Biochemist: The target is a DUF6036 domain-containing protein from Microbacteriaceae, possibly just one domain of it: MTRFDRDGLEQGLRQLIPKLRTRGGRSGLRIVGGAALALRYFDRESTVDIDAHPIGDAKQVLAAGRAVSLENGWPDDWLNDLAAGFIPEYGATRVEWETIYDDGEVVIQVASAEAMLVMKLRANRPGRDDTDIAKLMALCGIASVSEAEELYESYYAGEVLPDRAIRMVTHILAVGIPAVPPRPPAADLG

The starting binder is a nanobody: QVQLVESGGGLVQAGGSLRLSCAASGFNFSISIMAWFRRAPGKEREFVAYISIFGSRTEYTDSVKGRFTISRDHAKNTVSLQMNSLRPEDTAVYYCAKLAYVGDDQPAYWGQGTRVTVSA

Computed backbone of the complex, before any changes:
């Protein structure tokens, strides 16, 4: 399984941006998942992909991603939109997007720390999400299960925080929320 | 568009009190971490206090602990800084800020500031 550190993610995005720039209008990515965390919020040693909602023509953005993959010998789905359905759209709270690159034609954004937290709580995969959730609780200042529930429900209308996520948050609180992680350097995307 | 408007600054004698206010608009205040920073004459901006999304956590720089209280009002979209037992070294322009996360020392959004002068 191919894994990408932060330098590899930046290199891939630097190769992607010129391929998007020749389209006319605005193109880009709204990144979620481990890549968003590595690019904006805290150091992570590896992730397997860039999971993103395309900005502009989705077919053309994803085709540009496949071209970068071919050029580097990476998996075809290195850039994908598989998590797009998990981005909350219908709650009282809209996802805010943090811009990490914008040259007037191409824009790269990552989800806010709060949105990342609720998406991770919804996924709540054992052994995959617990470290990220603990760090995101520190970044968001979440200090109780009821605060995690309130935040979650503001993004996901009609849902309640799943029992497994409640148990994970309870455990993190009992162990102690970690220190706020140091900010990674601004991504160098060109 | 994000707007942060500070008010309540002025001239006060040492030992006195002031209450600063910040009116916020153009973003989702109810899920935002809010903070106060200050810039003393000839110095860089420094962190003063933050308040978490739900108000359950606050932190203060050491020099203001026990004297300053940060608070937020959900209904009015405001964040306030109650400053008691003021000292001449508290003289600064005070800025309201929206943090992207706890410990964010380079917020993208600042107000224009309100001046506080504490005379001996």
């Amino acid at each position: 399984m191919t894994r990408f550190d932060r330098d590899g993610l930046e290199q891939g995005l630097r190769q992607l941006i010129p391929k998007l720039r020749t389209r006319g209008g605005r193109s880009g990515l709204r990144i979620v998942g481990g890549a968003a965390l590595a690019l904006r919020y805290f150091d992570r040693e590896s992730t397997v992909d860039i999971d993103a909602h395309p900005i502009g023509d989705a077919k053309q953005v994803l085709a540009a991603g496949r071209a970068v993959s071919l050029e580097n010998g990476w998996p075809d789905d290195w850039l994908n939109d598989l998590a797009a359905g998990f981005i909350p759209e219908y709650g009282a709270t809209r996802v805010e997007w943090e811009t990490i690159y914008d040259d007037g034609e191409v824009v790269i954004q990552v989800a806010s720390a709060e949105a990342m937290l609720v998406m991770k709580l919804r996924a709540n995969r054992p052994g995959r999400d617990d470290t990220d959730i603990a760090k995101l609780m520190a970044l968001c200042g979440i200090a109780s299960v009821s605060e995690a529930e309130e935040l979650y429900e503001s993004y996901y209308a009609g849902e309640v925080l799943p029992d497994r996520a409640i148990r994970m948050v309870t455990h993190i609180l009992a162990v102690g929320i970690p220190a706020v992680p140091p900010r990674p350097p601004a991504a160098d995307l060109g | 568009q994000v707007q942060l408007v500070e008010s309540g600054g002025g001239l006060v004698q040492a030992g006195g009190s002031l209450r600063l206010s910040c009116a916020a608009s153009g973003f989702n205040f109810s899920i935002s971490i809010m903070a106060w920073f200050r810039r003393a004459p000839g110095k860089e901006r420094e962190f003063v206090a933050y308040i978490s999304i739900f108000g359950s956590r606050t932190e203060y720089t050491d020099s203001v602990k026990g004297r300053f209280t940060i608070s937020r009002d959900h209904a009015k979209n405001t964040v306030s800084l109650q400053m008691n037992s003021l000292r001449p070294e508290d003289t600064a322009v005070y800025y309201c800020a929206k943090l992207a996360y706890v410990g964010d020392d380079q917020p993208a959004y600042w107000g224009q500031g309100t001046r506080v002068t504490v005379s001996a």

How does it sit on the target?

Structural biologist: It can't be placed with any confidence. All structures and binding outcomes here are computer predictions, not measurements. Numbering runs sequentially along each chain, not by an antibody scheme, and every edit is in the binder.

Biochemist: Is the N28P variant a weaker or stronger partner for the target?

Structural biologist: Weaker, the prediction says. Proline removes a backbone NH and an amide side chain from CDR1 and restricts the loop's shape. Any of that might matter, but neither version has a reliable pose to inspect.

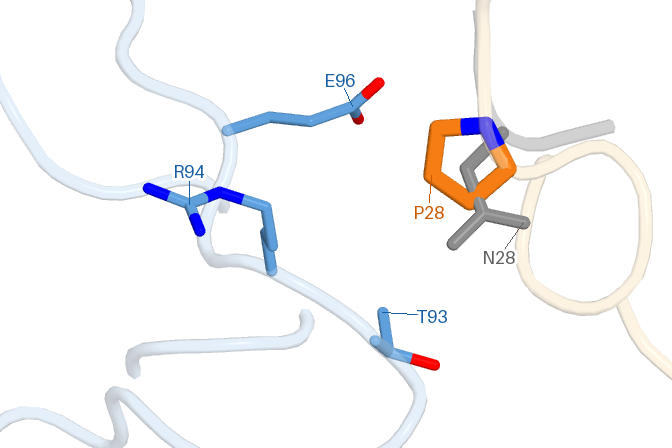
N28P is shown near target T93, R94 and E96, with the old side chain gray, the new one orange and target residues blue. The close-ups each come from a single predicted structure, whose polar contacts are dashed; a bond that most other predictions lack is treated as absent in the text.

Biochemist: Back on the starting design, does S56N weaken binding?

Structural biologist: Yes, it's predicted to. A small hydroxyl in CDR2 becomes a longer amide, which may fit less well, though the binder's placement remains uncertain.

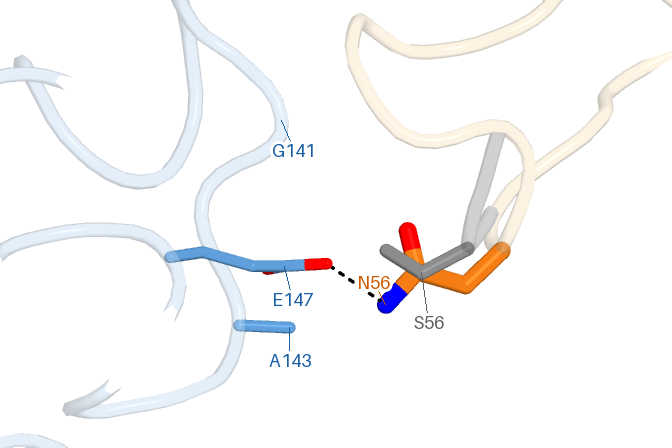
S56N is shown with target G141, A143 and E147.

Biochemist: What would you expect R57F/V102F to do to binding, if anything?

Structural biologist: Probably weaken it, going by the prediction. Aromatic rings replace a positive charge in CDR2 and a compact hydrophobe in CDR3. No clear pose emerges, and I can't divide the blame between them.

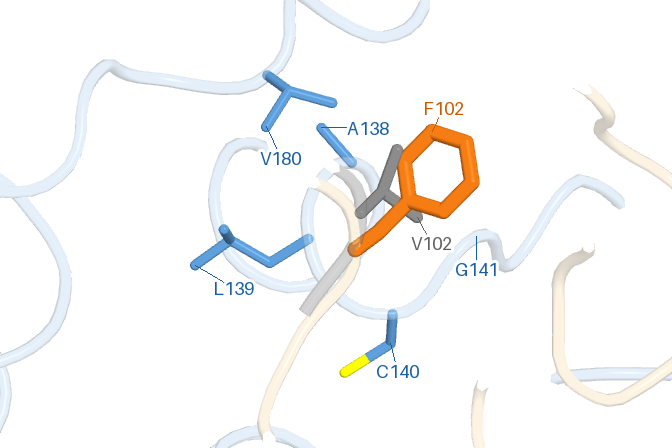
V102F is shown with target A138, L139, C140, G141 and V180.

Biochemist: Is the R57W variant expected to keep, gain or lose binding?

Structural biologist: It's expected to lose some. Here an aromatic at position 57 is unfavorable by itself, but there are no trustworthy contacts to say why.

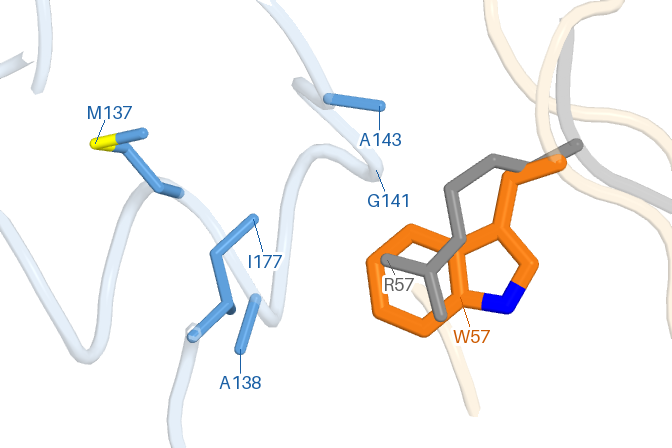
R57W is shown with target M137, A138, G141, A143 and I177.

Biochemist: Would S56Y/Q106Y hurt how this binder sticks?

Structural biologist: Yes, it's predicted to hurt. Two polar side chains, in CDR2 and CDR3, become bulky tyrosines. The added surface doesn't settle the binder into place, and either edit could be responsible.

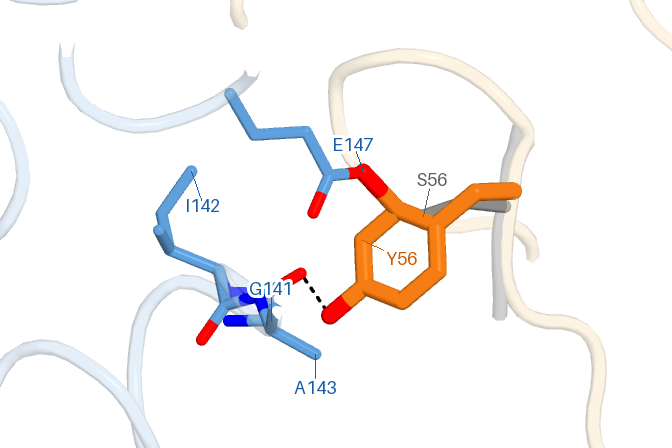
S56Y is shown with target G141, I142, A143 and E147.

Biochemist: Is S56A/V102A a weaker or stronger partner?

Structural biologist: Weaker, as modelled, and again without a dependable pose. Alanine strips the hydroxyl from position 56 and hydrophobic surface from 102, so either may have been useful. The start remains the best design so far.

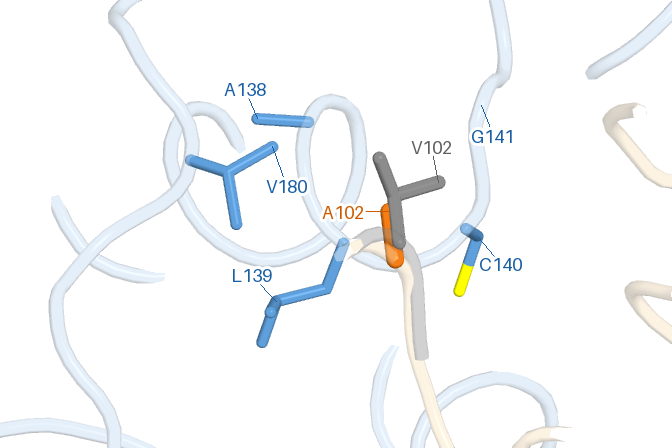
V102A is shown with target A138, L139, C140, G141 and V180.

Biochemist: Does S52T/A108Q weaken binding?

Structural biologist: No, it's predicted to strengthen it, and the binder now takes a defined position. In CDR2, T52 rests against target G141, whose lack of a side chain may leave room for threonine's extra methyl. In CDR3, Q108 only grazes target E98. Neither edit can be credited alone, and both carry forward in the best design so far.

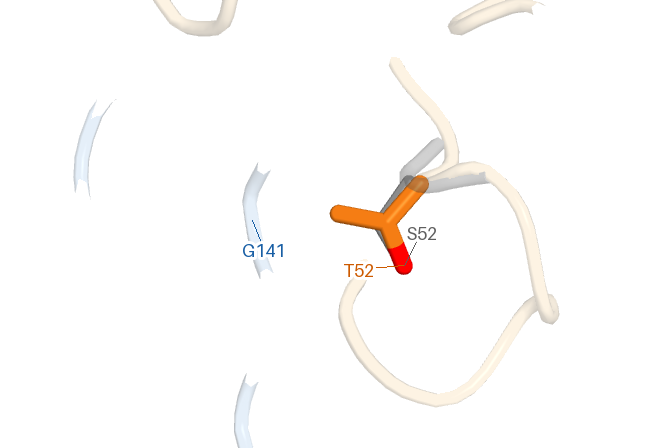
S52T is shown with target G141.

Biochemist: On that background, what would you expect from N28S/V102Y?

Structural biologist: Much weaker predicted binding. The backbone of N28 was hydrogen-bonded to target E96. V102 made a backbone-to-backbone hydrogen bond with target L139 and nestled against L139 and V180. Now the pose is uncertain again. Tyrosine may be too large to let those backbones meet, but the serine could also contribute.

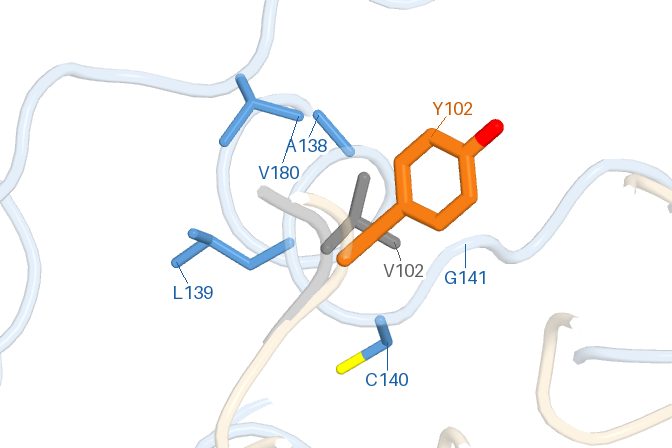
V102Y is shown with target A138, L139, C140, G141 and V180.

Biochemist: Should the Q106D variant keep, gain or lose binding?

Structural biologist: It's expected to lose a great deal. Q106 lay against target R183 and hydrogen-bonded to it, whereas the aspartate variant has no reliable placement. An acid beside arginine sounds attractive, but aspartate is shorter and perhaps can't reproduce glutamine's reach and packing.

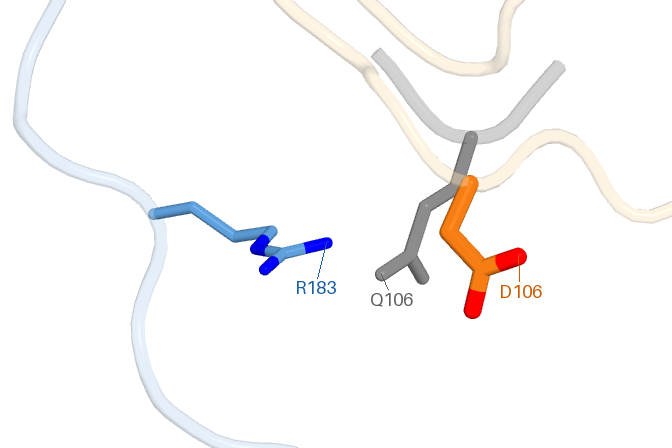
Q106D is shown with target R183.

Biochemist: Would D104F hurt how the binder sticks?

Structural biologist: Yes, it's predicted to hurt badly. D104, in CDR3, formed a salt bridge with target R183. Phenylalanine has no charge to offer, and the defined pose disappears, which suggests that the pairing helps anchor the loop.

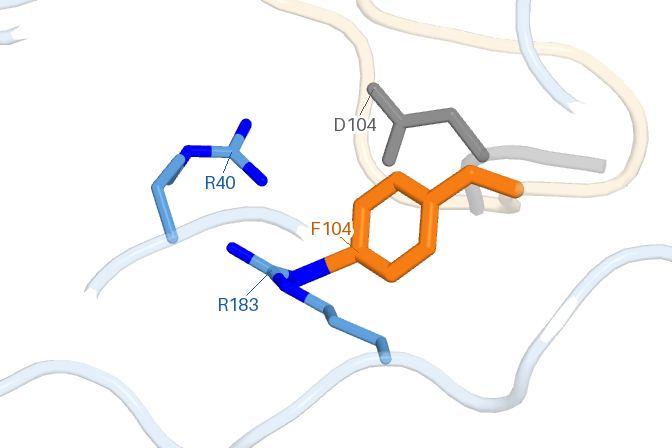
D104F is shown with target R40 and R183.

Biochemist: And is D104R a weaker or stronger partner than the best design so far?

Structural biologist: Weaker, by the prediction, though the drop is smaller than with phenylalanine. The salt bridge to target R183 goes, and R104 finds no lasting contact. Both replacements remove the negative charge, the likely common cause, so D104 stays.

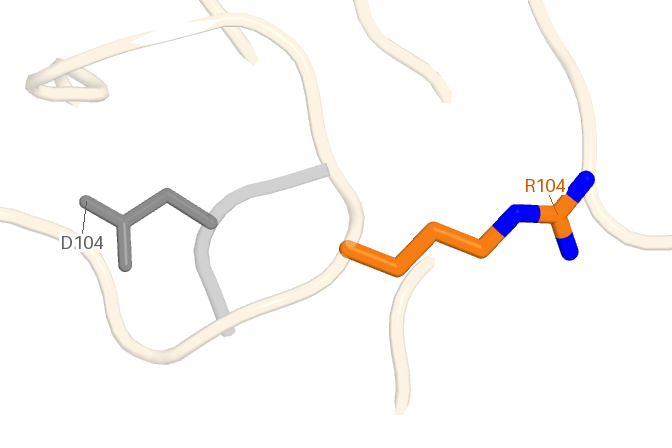
D104R is shown with the old binder laid onto the new pose and no target residue close enough to be drawn.

Biochemist: Does R57L weaken binding?

Structural biologist: No, predicted binding looks about the same. R57 only brushed target G141, while leucine lies against G141 and A143. Elsewhere, binder Q108 gains a hydrogen bond to target E98. Extra contacts don't necessarily bring a benefit, and this edit isn't kept.

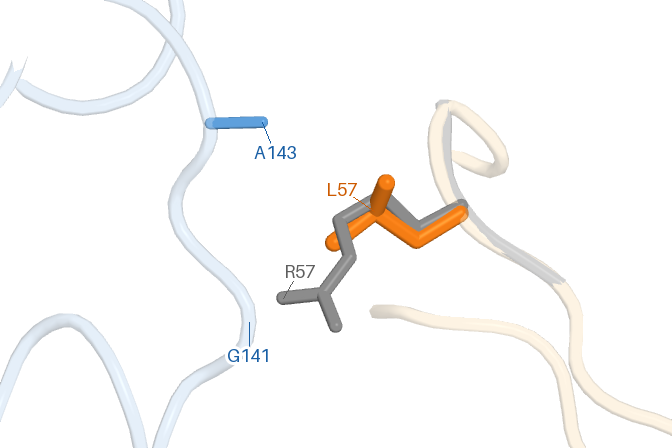
R57L is shown with target G141 and A143.

Biochemist: What would you expect I31N/F54Y to do?

Structural biologist: Weaken binding, according to the prediction. In CDR1, I31 touched target T93 and L151. Asparagine still meets L151 and hydrogen-bonds to target T93 and S154. In CDR2, F54 sat against target I142, E147, E150 and L151. Tyrosine keeps that packing except at L151, where it hydrogen-bonds to the backbone instead.

Elsewhere, binder N28 gains contact with target T93 and binder K98 forms a salt bridge with target E98, but the bridge from binder D104 to target R183 is lost. That loss may matter, or the new polar groups may not repay the cost of shedding water. This step can't separate the edits, and both are dropped.

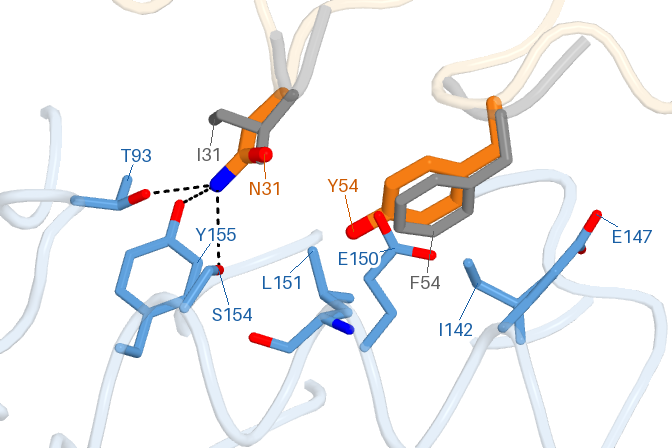
I31N/F54Y is shown with target T93, I142, E147, E150, L151, S154 and Y155.

Biochemist: Is the I31V variant expected to keep, gain or lose binding?

Structural biologist: It's expected to gain a great deal. Valine is one carbon smaller, yet it keeps target T93 and L151 and also meets E114 and Y155. I infer that it seats better while staying hydrophobic. Binder N28 also picks up target T93, and binder Q108 hydrogen-bonds to target E98, but each of those contacts appeared in earlier steps without an improvement. I31V joins the best design so far.

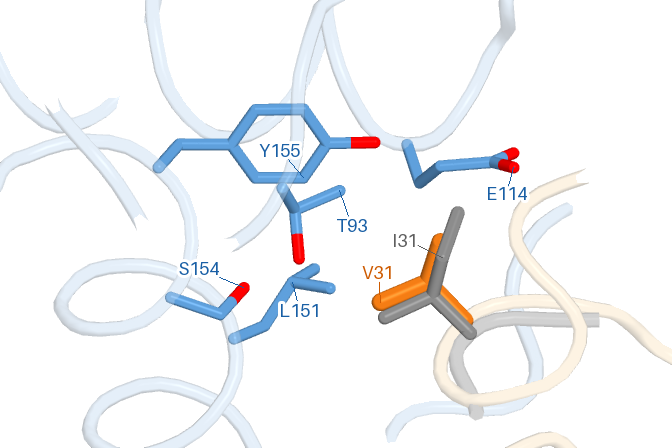
I31V is shown with target T93, E114, L151, S154 and Y155.

Biochemist: Would F54I hurt how that binder sticks?

Structural biologist: Yes, it's predicted to hurt severely. The ring of F54 spanned target I142, E147, E150 and L151, and with isoleucine the binder can't be reliably placed. Being hydrophobic apparently isn't enough, and this largely helical surface may need a broad, flat side chain. F54 stays.

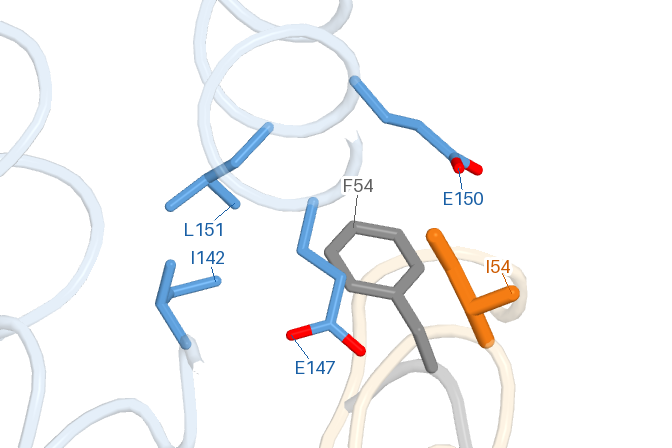
F54I is shown with target I142, E147, E150 and L151.

Biochemist: Which design comes out best overall?

Structural biologist: The one carrying I31V/S52T/A108Q: QVQLVESGGGLVQAGGSLRLSCAASGFNFSVSIMAWFRRAPGKEREFVAYITIFGSRTEYTDSVKGRFTISRDHAKNTVSLQMNSLRPEDTAVYYCAKLAYVGDDQPQYWGQGTRVTVSA

Its predicted binding is far better than the start's, although confidence in the modelled interface is only moderate.

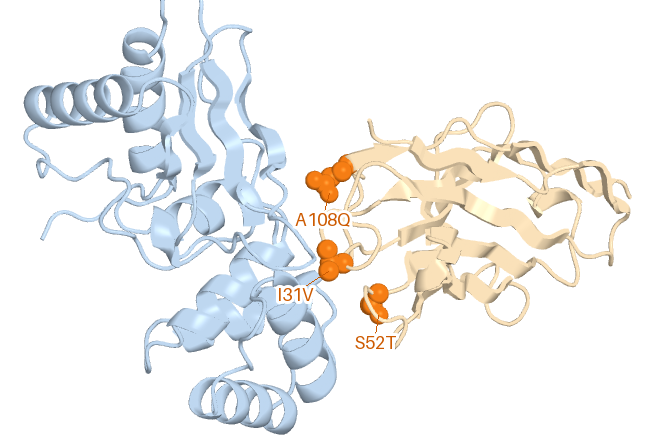
The whole final complex is shown with the target pale blue, the binder pale orange and the side chains changed by I31V/S52T/A108Q as orange spheres.

Biochemist: So what does this target want from a binder?

Structural biologist: The predictions favor closely fitted hydrophobic side chains. That means a small valine at binder position 31 against target T93, E114, L151 and Y155, and a phenylalanine at 54 across target I142, E147, E150 and L151. Binder I33 and I53 cover target C140, while a compact V102 meets target L139 and V180 and pairs with the L139 backbone.

They also favor specific polar partners. Target R183 is held by the binder's acidic D104, with Y101 packing and hydrogen-bonding and Q106 lying alongside. Binder N28 hydrogen-bonds to target E96 and the R94 backbone, binder S56 to target E147, and binder Q108 to target E98. Keep T52 with Q108, since their benefit is seen only as a pair.

The predictions argue against removing the acid at 104, shortening Q106 to aspartate, trading the ring at 54 for isoleucine, or making 31 and 54 more polar together. Every variant that alters 28, 56 or 102, or puts an aromatic at 57, also fares worse, though many of those carry paired edits. On this surface, size and shape appear to count for more than simply adding bulk or hydrogen bonds.